# Nanobody against a DUF433 domain-containing protein: design notebook

The target is a DUF433 domain-containing protein from the Bacteroidota/Chlorobiota group; the sequence here may be only one domain of it. DUF433 denotes a domain family of unknown function.

Target sequence: MNTVNERITINPEQCGGQPCIRGMRIRVIDILDLLSSGLSVKEILTELPDLEKEDIKSAIKFARNRTNNN

The site combines two helical stretches with the loops beside them. It offers positive charge at Arg25 and Arg27, negative charge at Asp30, Asp33, Glu47 and Asp50, and nonpolar surface at Met24, Ile26, Leu34, Leu39 and Leu48.

The binder is a nanobody of 120 residues, numbered sequentially along the chain shown.

Starting binder: QVQLQESGGGLVQPGGSLRLSCAASGSTISKYYMGWYRQAPGKQREQVATITIRGLTLYADSVKGRFTISRDNAKNTVYLQMNSLKPEDTAVYYCNAFEGKYTSPEGDSWGQGTQVTVSS

Predicted structure:
Amino acid sequence: MNTVNERITINPEQCGGQPCIRGMRIRVIDILDLLSSGLSVKEILTELPDLEKEDIKSAIKFARNRTNNN
Amino acid sequence: QVQLQESGGGLVQPGGSLRLSCAASGSTISKYYMGWYRQAPGKQREQVATITIRGLTLYADSVKGRFTISRDNAKNTVYLQMNSLKPEDTAVYYCNAFEGKYTSPEGDSWGQGTQVTVSS
Repeated sequence: MNTVNERITINPEQCGGQPCIRGMRIRVIDILDLLSSGLSVKEILTELPDLEKEDIKSAIKFARNRTNNN
Repeated sequence: QVQLQESGGGLVQPGGSLRLSCAASGSTISKYYMGWYRQAPGKQREQVATITIRGLTLYADSVKGRFTISRDNAKNTVYLQMNSLKPEDTAVYYCNAFEGKYTSPEGDSWGQGTQVTVSS
């Protein structure tokens, strides 16, 4: 398991090697898809109670950094 | 321990549909996160769909919009409705269950698998 930052991990045996939350089977892109489908942060945390507010923030930061890197 | 049995696999033409069932025994599914994985010849096992305890669904990109995971608490059964099937969907499909954190699948309860073949 490779930890990219405190809350984002990459493990080839989980999520097809995509960035995931803290070794969980929840991908960064899953978080983004839930937000884009209209769920609020509060609703996401209710549906996925193992997540924390900081996990969602970390997913957004991770995705932003990917779009801004040259 | 929950025990899982898949059914509903078979041979289907491209564009067709199948519904897989995962019947659970030994415990109610209401306390489990339920999911489907698949493994094609020569490929790594991949997550296809997950349904949380509260009913939120998550899908692999390759099946989004075509597959729907659902549960029927009265029948203690989880389903995978597969529409618009493609040859690349050919695989053995496995049902799994876990009640812990979203971690690696090695500690999950697993079914024995059902073969889905999409061929003309």

Its CDR2 lies over the target's Leu34, Thr46, Glu47 and Leu48, while its CDR3 gathers around Arg25. In the framework, binder Asp61 pairs with target Arg27, and binder Lys64 with target Asp33.

Structures and binding effects alike are computed, not measured, and may be mistaken. Each trial applies its swaps to the parent, the best design so far.

## Trial 1

The swaps are p.Leu56Val + p.Phe98Arg + p.Tyr102Ser. In the parent, CDR2 Leu56 rests against target Leu34, Glu47 and Leu48. CDR3 Phe98 lies on target Arg25, and CDR3 Tyr102 covers Met24, Arg25, Ile26 and Leu48, with a backbone-to-backbone hydrogen bond to Arg25.

Predicted affinity is lower, so the parent stays. The model does not settle on a trustworthy placement for this variant, leaving no new contacts to read. One plausible problem is Arg98, which would bring positive charge towards the already positive Arg25, but the three swaps are not separated.

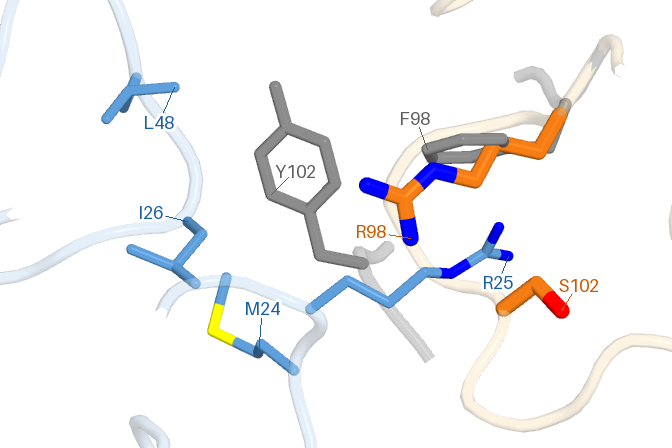
Close-up of p.Tyr102Ser and p.Phe98Arg, with the variant laid onto the parent's pose; old side chains are gray, new ones orange, and target residues Met24, Arg25, Ile26 and Leu48 blue. Each close-up shows one of several predicted models, with close polar atoms joined by dashes; only those that persist from model to model count as bonds in the text.

## Trial 2

The swaps are p.Tyr33Phe + p.Tyr102Ser. CDR1 Tyr33 sits at the edge of the interface, only just reaching target Pro49. Tyr102 is again the broad CDR3 contact over Met24, Arg25, Ile26 and Leu48.

This time predicted affinity is higher, and the double variant becomes the parent. Phe33 now lies against target Leu48, and Ser102 makes a hydrogen bond to Arg25. Nearby, binder Lys101 meets Asp50 and Thr103 reaches Gly23 and Met24, while the Asp61 salt bridge with Arg27 drops out of the model. Phenylalanine's nonpolar ring plausibly suits Leu48, though the pair shares the credit.

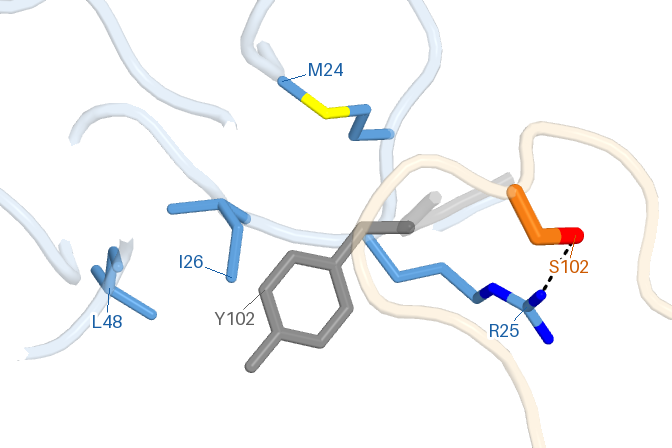
Close-up of p.Tyr102Ser with target residues Met24, Arg25, Ile26 and Leu48.

## Trial 3

A single swap, p.Lys101Pro, changes CDR3. In the parent, Lys101 touches target Asp50 and also hydrogen-bonds to it through its backbone.

Predicted affinity is higher again, and Pro101 enters the parent. The new residue contacts Arg25, Ile26 and Asp50, and shares a backbone-to-backbone hydrogen bond with Arg25. Around it, Thr52 gains a hydrogen bond to Glu47, Leu56 shifts from Leu48 to Leu39, and Ser102 trades its bond to Arg25 for a backbone one to Asp50. Thr103 gives up its backbone bond to Gln14. A likely reason for the gain is that proline offers a compact nonpolar surface to Ile26, where lysine carries a charge.

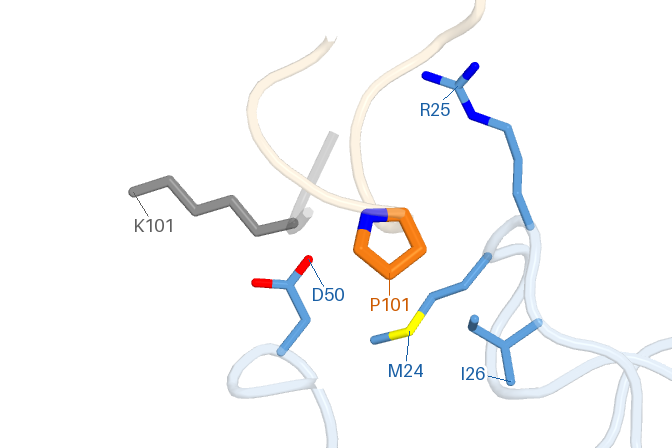
Close-up of p.Lys101Pro, with the old binder laid onto the new pose, showing target residues Met24, Arg25, Ile26 and Asp50.

## Trial 4

The swap p.Pro101Ser tests the same CDR3 position with a small polar residue. Pro101 currently contacts target Arg25, Ile26 and Asp50 and holds the backbone bond to Arg25.

Predicted affinity is lower, and Pro101 is kept. Ser101 retains only Asp50, by touch and by a backbone hydrogen bond, and no longer reaches Arg25 or Ile26. Leu56 moves back from Leu39 to Leu48, and Ser102 returns from Asp50 to Arg25. Serine's polarity and its lost contact with Ile26 offer a reasonable explanation.

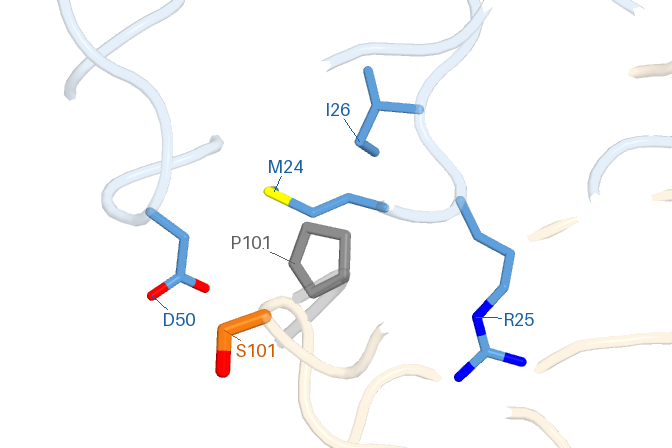
Close-up of p.Pro101Ser with target residues Met24, Arg25, Ile26 and Asp50.

## Trial 5

The swaps are p.Leu56Phe + p.Pro105Leu. In the parent, CDR2 Leu56 sits against target Leu34, Leu39 and Glu47, while CDR3 Pro105 lies on Arg25.

Predicted affinity is much lower, and neither swap is kept. Yet Phe56 meets the same three target residues, and Leu105 still lies on Arg25. The only listed loss is Pro101's packing against Arg25, which seems too little to explain so large a drop. Phenylalanine's extra bulk may fit poorly at position 56, but the trial cannot separate that from the change at 105.

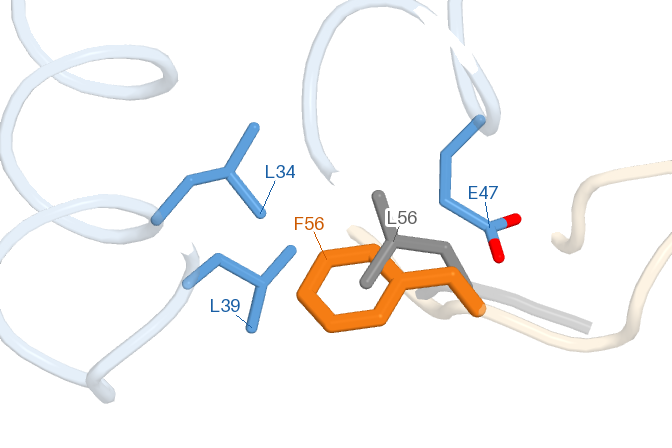
Close-up of p.Leu56Phe with target residues Leu34, Leu39 and Glu47.

## Trial 6

The swaps are p.Phe98Tyr + p.Pro101Lys, both in CDR3. Phe98 lies on target Arg25; Pro101 spans Arg25, Ile26 and Asp50.

The result is a lower predicted affinity, so the parent is unchanged. Tyr98 keeps its place on Arg25. Lys101 falls back to Asp50 alone, by contact and a backbone hydrogen bond, while Thr52 loses its bond to Glu47. The return of a charged side chain near Ile26 is a plausible cause, in keeping with the earlier lysine-to-proline gain, though any cost from Tyr98 remains hidden.

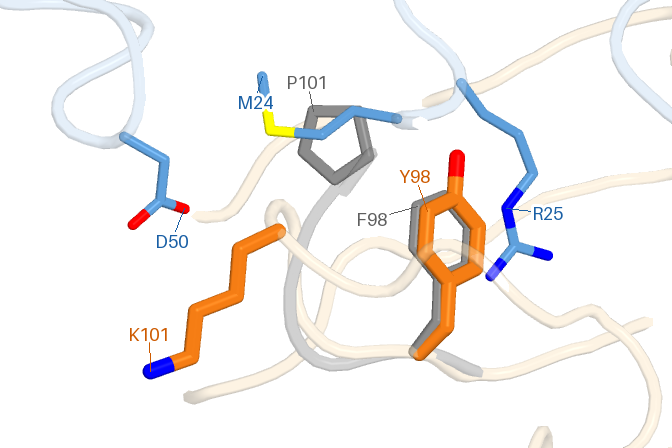
Close-up of p.Pro101Lys and p.Phe98Tyr, with the old binder laid onto the new pose, showing target residues Met24, Arg25 and Asp50.

## Trial 7

Three neighbours in CDR3 change together: p.Thr103Tyr + p.Ser104Ile + p.Pro105Arg. In the parent, Thr103 hydrogen-bonds to target Arg25 through both backbone and side chain. Ser104 is only marginally in reach of Arg25, and Pro105 lies against it.

Predicted affinity is far lower, and the parent stands. No reliable placement emerges, so the fate of each contact is unknown. Arg105 would put like charge beside Arg25, a probable handicap, but the larger side chains at 103 and 104 could contribute too.

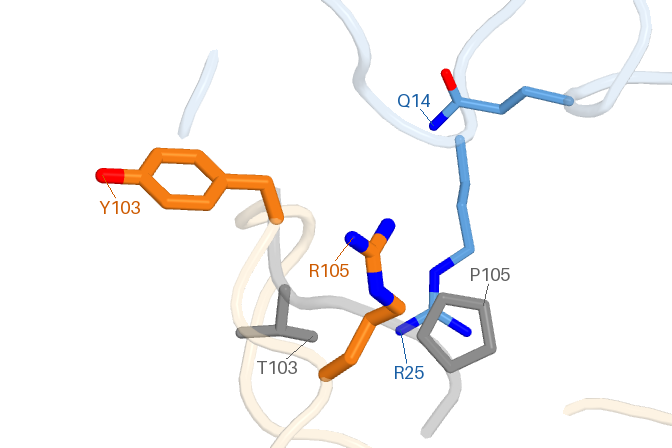
Close-up of p.Thr103Tyr and p.Pro105Arg, with the variant laid onto the parent's pose, showing target residues Gln14 and Arg25.

## Trial 8

The swaps are p.Thr52Gly + p.Phe98Arg + p.Ser104Asn. CDR2 Thr52 makes a hydrogen bond to target Glu47, Phe98 covers Arg25, and Ser104 sits at the fringe of Arg25.

Predicted affinity drops a long way, and nothing is carried forward. The model again gives no dependable pose. Arg98 would replace an aromatic surface with a charge that repels Arg25, which may well matter here, as it may have in the first trial; both times, however, it arrives with other swaps.

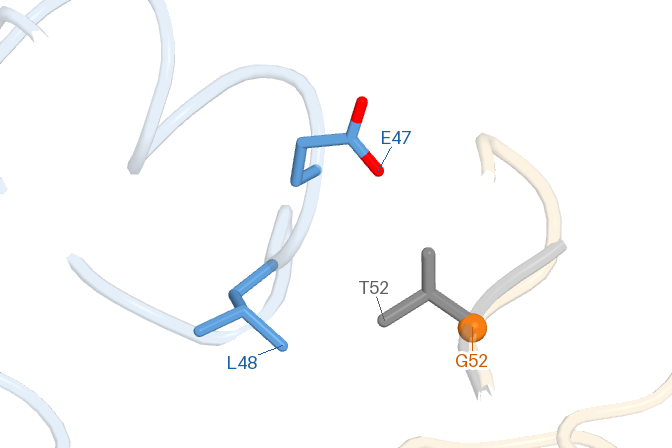
Close-up of p.Thr52Gly, with the variant laid onto the parent's pose, showing target residues Glu47 and Leu48.

## Trial 9

The swaps are p.Arg54Ser + p.Phe98Leu. CDR2 Arg54 lies along target Thr46 and Glu47 and forms a salt bridge with Glu47. Phe98 holds its usual place on Arg25.

Predicted affinity is far lower, and the parent remains. With no pose to trust, the new contacts cannot be described. Serine cannot supply the positive charge that faces Glu47, and leucine is nonpolar but lacks an aromatic ring; either loss could contribute.

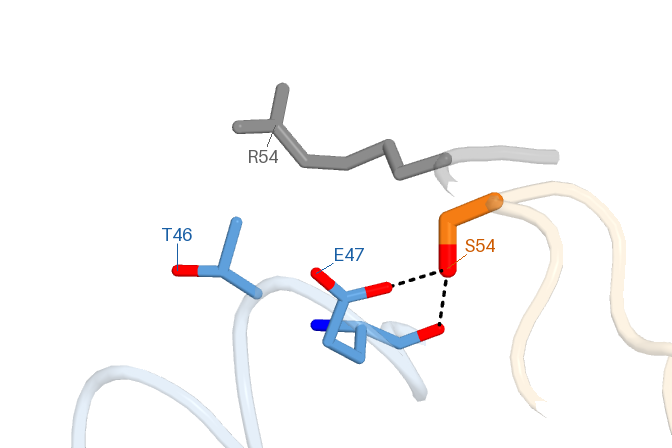
Close-up of p.Arg54Ser with target residues Thr46 and Glu47.

## Trial 10

The swaps are p.Phe33Tyr + p.Arg54Tyr + p.Leu56Ala. Phe33 rests on target Leu48, Arg54 engages Thr46 and Glu47, and Leu56 fills the space by Leu34, Leu39 and Glu47.

Once more predicted affinity is far lower, and the parent is retained. Tyr33 still reaches Leu48, and Tyr54 contacts Glu47 and Pro49 without the salt bridge. Ala56 touches only Glu47, to which it also makes a backbone hydrogen bond. Alanine is probably too small to cover the target's leucines, but the loss of charge at 54 is an equally open explanation.

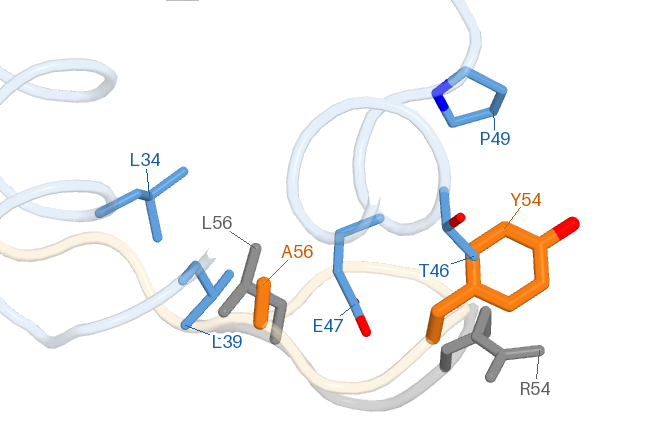
Close-up of p.Leu56Ala and p.Arg54Tyr with target residues Leu34, Leu39, Thr46, Glu47 and Pro49.

## Trial 11

The swaps are p.Thr28Ser + p.Thr52Ala + p.Tyr59Phe. CDR1 Thr28 has no steady contact with the target. Thr52 hydrogen-bonds to Glu47, and CDR2 Tyr59 makes a backbone hydrogen bond to Arg27.

Predicted affinity is higher, and all three swaps join the parent. Ser28 remains clear of the target, Ala52 is left at the margin of Glu47, and Phe59 keeps the backbone bond to Arg27. Leu56 gains a backbone hydrogen bond to Glu47 but leaves Leu39, while Arg54 loses its packing against Glu47. These contacts do not explain the gain, and the trial does not show which swap matters.

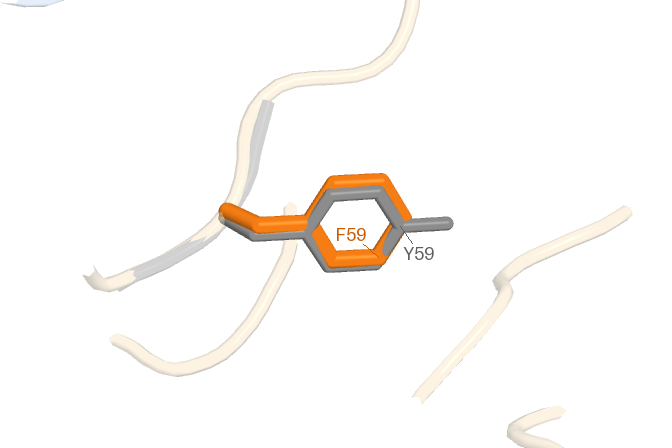
Close-up of p.Tyr59Phe; no target residue is close enough to be drawn.

## Trial 12

The lone swap p.Phe98Gly removes the CDR3 side chain that lies on target Arg25.

Predicted affinity is far lower, and Phe98 stays. The model finds no pose worth relying on. Because nothing else changes, this drop belongs to position 98 alone. Glycine has no side chain with which to cover Arg25, and the missing aromatic surface is the likely reason.

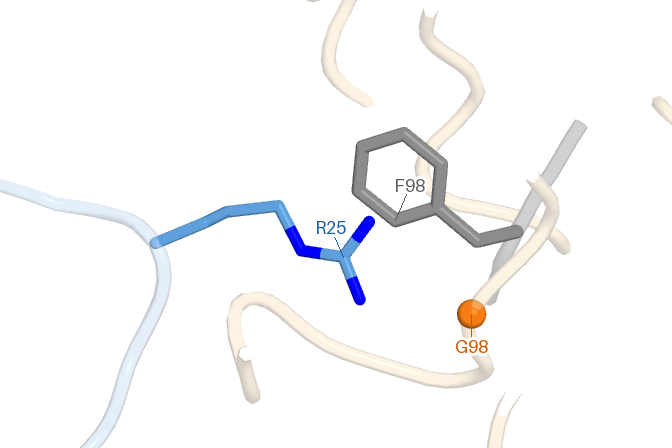
Close-up of p.Phe98Gly with target residue Arg25.

## Trial 13

The swaps are p.Leu56Val + p.Ser104His + p.Gly107Asp. Leu56 now contacts target Leu34 and Glu47 and holds a backbone hydrogen bond to Glu47. Ser104 is at the fringe of Arg25, and Gly107 has no steady contact.

Predicted affinity is essentially unchanged, so the parent is not replaced. Val56 reproduces every contact of Leu56, His104 stays at the fringe, and Asp107 remains free of the target. Valine is also nonpolar and only slightly smaller, which fits the flat result, although opposing small effects could cancel.

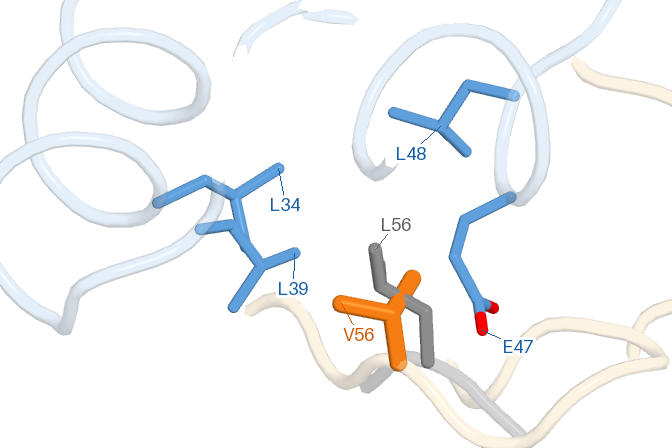
Close-up of p.Leu56Val with target residues Leu34, Leu39, Glu47 and Leu48.

## Trial 14

The swaps are p.Phe98Ser + p.Pro105Trp. Both original CDR3 residues lie against target Arg25.

Predicted affinity is far lower, and the parent is kept. No credible placement is available. Serine is small and polar where Phe98 supplies an aromatic surface, a likely weakness given the glycine result; whether Trp105 helps or harms cannot be told.

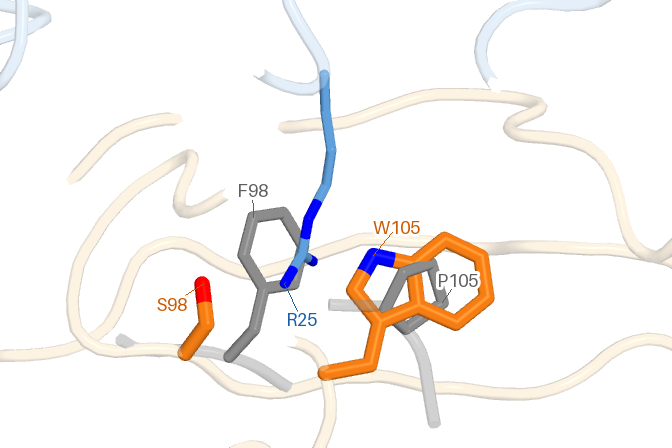
Close-up of p.Pro105Trp and p.Phe98Ser with target residue Arg25.

## Trial 15

The swaps are p.Phe59Gln + p.Phe98Gln + p.Pro101Val. Phe59 offers a backbone hydrogen bond to target Arg27, Phe98 covers Arg25, and Pro101 spans Arg25, Ile26 and Asp50.

Predicted affinity is far lower, and the parent holds. Gln59 only grazes Arg27 and Asp30. Gln98 replaces packing with a hydrogen bond to Arg25. Val101 touches Met24 and Asp50 and has backbone bonds to Arg25 and Asp50, but leaves Ile26. A polar side chain at 98 probably does not make up for the lost aromatic surface, though three changes share the result.

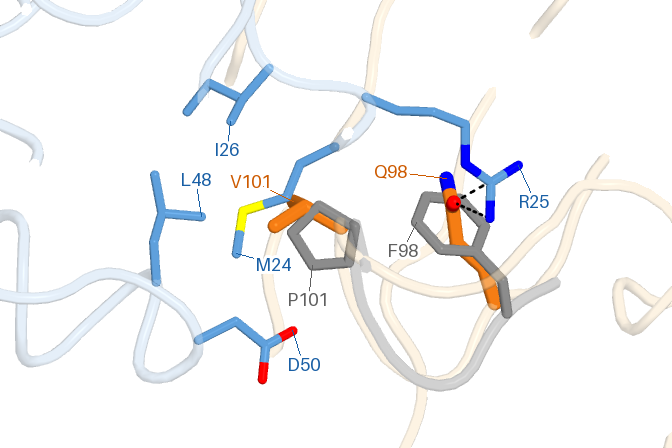
Close-up of p.Pro101Val and p.Phe98Gln with target residues Met24, Arg25, Ile26, Leu48 and Asp50.

## Trial 16

The swap p.Pro105Asp stands alone. Pro105 lies against target Arg25, close to where binder Asp108 already forms a salt bridge with it.

Predicted affinity is lower, and Pro105 remains. Despite its opposite charge, Asp105 has only a marginal contact with Arg25 and no modelled salt bridge. The lost packing is the likely cost.

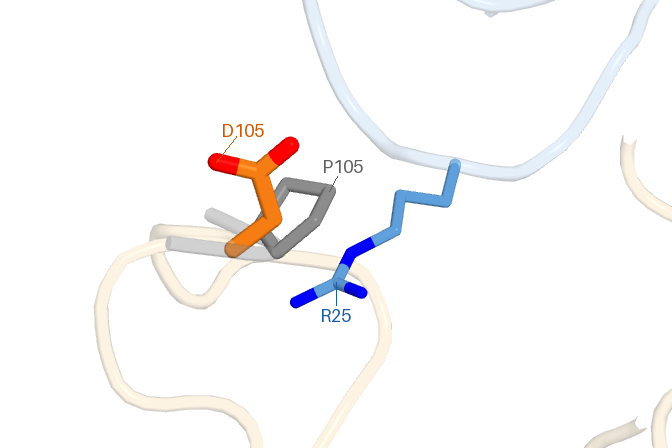
Close-up of p.Pro105Asp with target residue Arg25.

## The final design

The best design is the parent set in Trial 11. It carries p.Thr28Ser + p.Tyr33Phe + p.Thr52Ala + p.Tyr59Phe + p.Lys101Pro + p.Tyr102Ser, and its predicted affinity is far higher than that of the starting binder. The modelled interface is held with moderate confidence.

Final binder: QVQLQESGGGLVQPGGSLRLSCAASGSSISKYFMGWYRQAPGKQREQVATIAIRGLTLFADSVKGRFTISRDNAKNTVYLQMNSLKPEDTAVYYCNAFEGPSTSPEGDSWGQGTQVTVSS

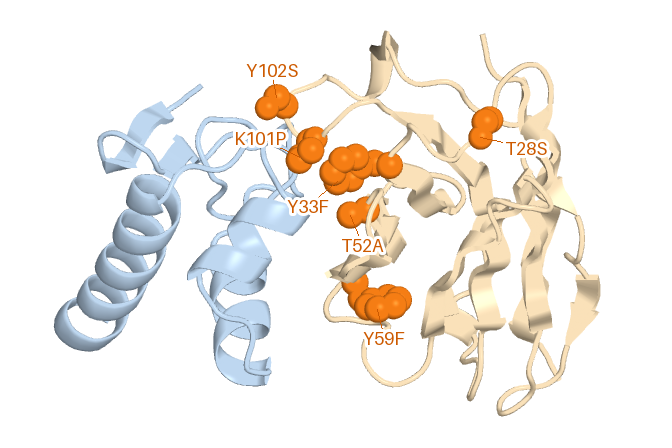
The whole final complex, with the target pale blue, the binder pale orange, and the side chains that differ from the start shown as orange spheres.

## What this target wants from a binder

The predictions favor a CDR3 built around target Arg25. Position 98 wants an aromatic side chain: glycine alone brings a large loss, and arginine, leucine, serine and glutamine all appear in losing combinations. Tyrosine keeps the contact but is never tested by itself. Position 101 favors proline, with serine clearly worse alone and lysine worse in the direct comparison; valine is unresolved. Position 105 favors proline over aspartate, and adding positive charge there looks unwise.

In CDR2, position 56 suits a mid-sized nonpolar residue facing Leu34. Valine appears tolerable, while alanine and phenylalanine occur only in losing combinations. Arginine at 54 is the safer choice beside Thr46 and Glu47, although its replacements are never isolated and its salt bridge is absent from the final model. Phenylalanine at 33 suits Leu48, and serine at 102 is accepted alongside it.

Binder Tyr37, Asp61, Lys64 and Asp108 make polar or charged contacts with Arg25, Arg27 and Asp33. They are never varied, so keeping them is prudent rather than proven. Above all, the predictions advise against placing positive charge near Arg25 or giving up the aromatic cover at 98.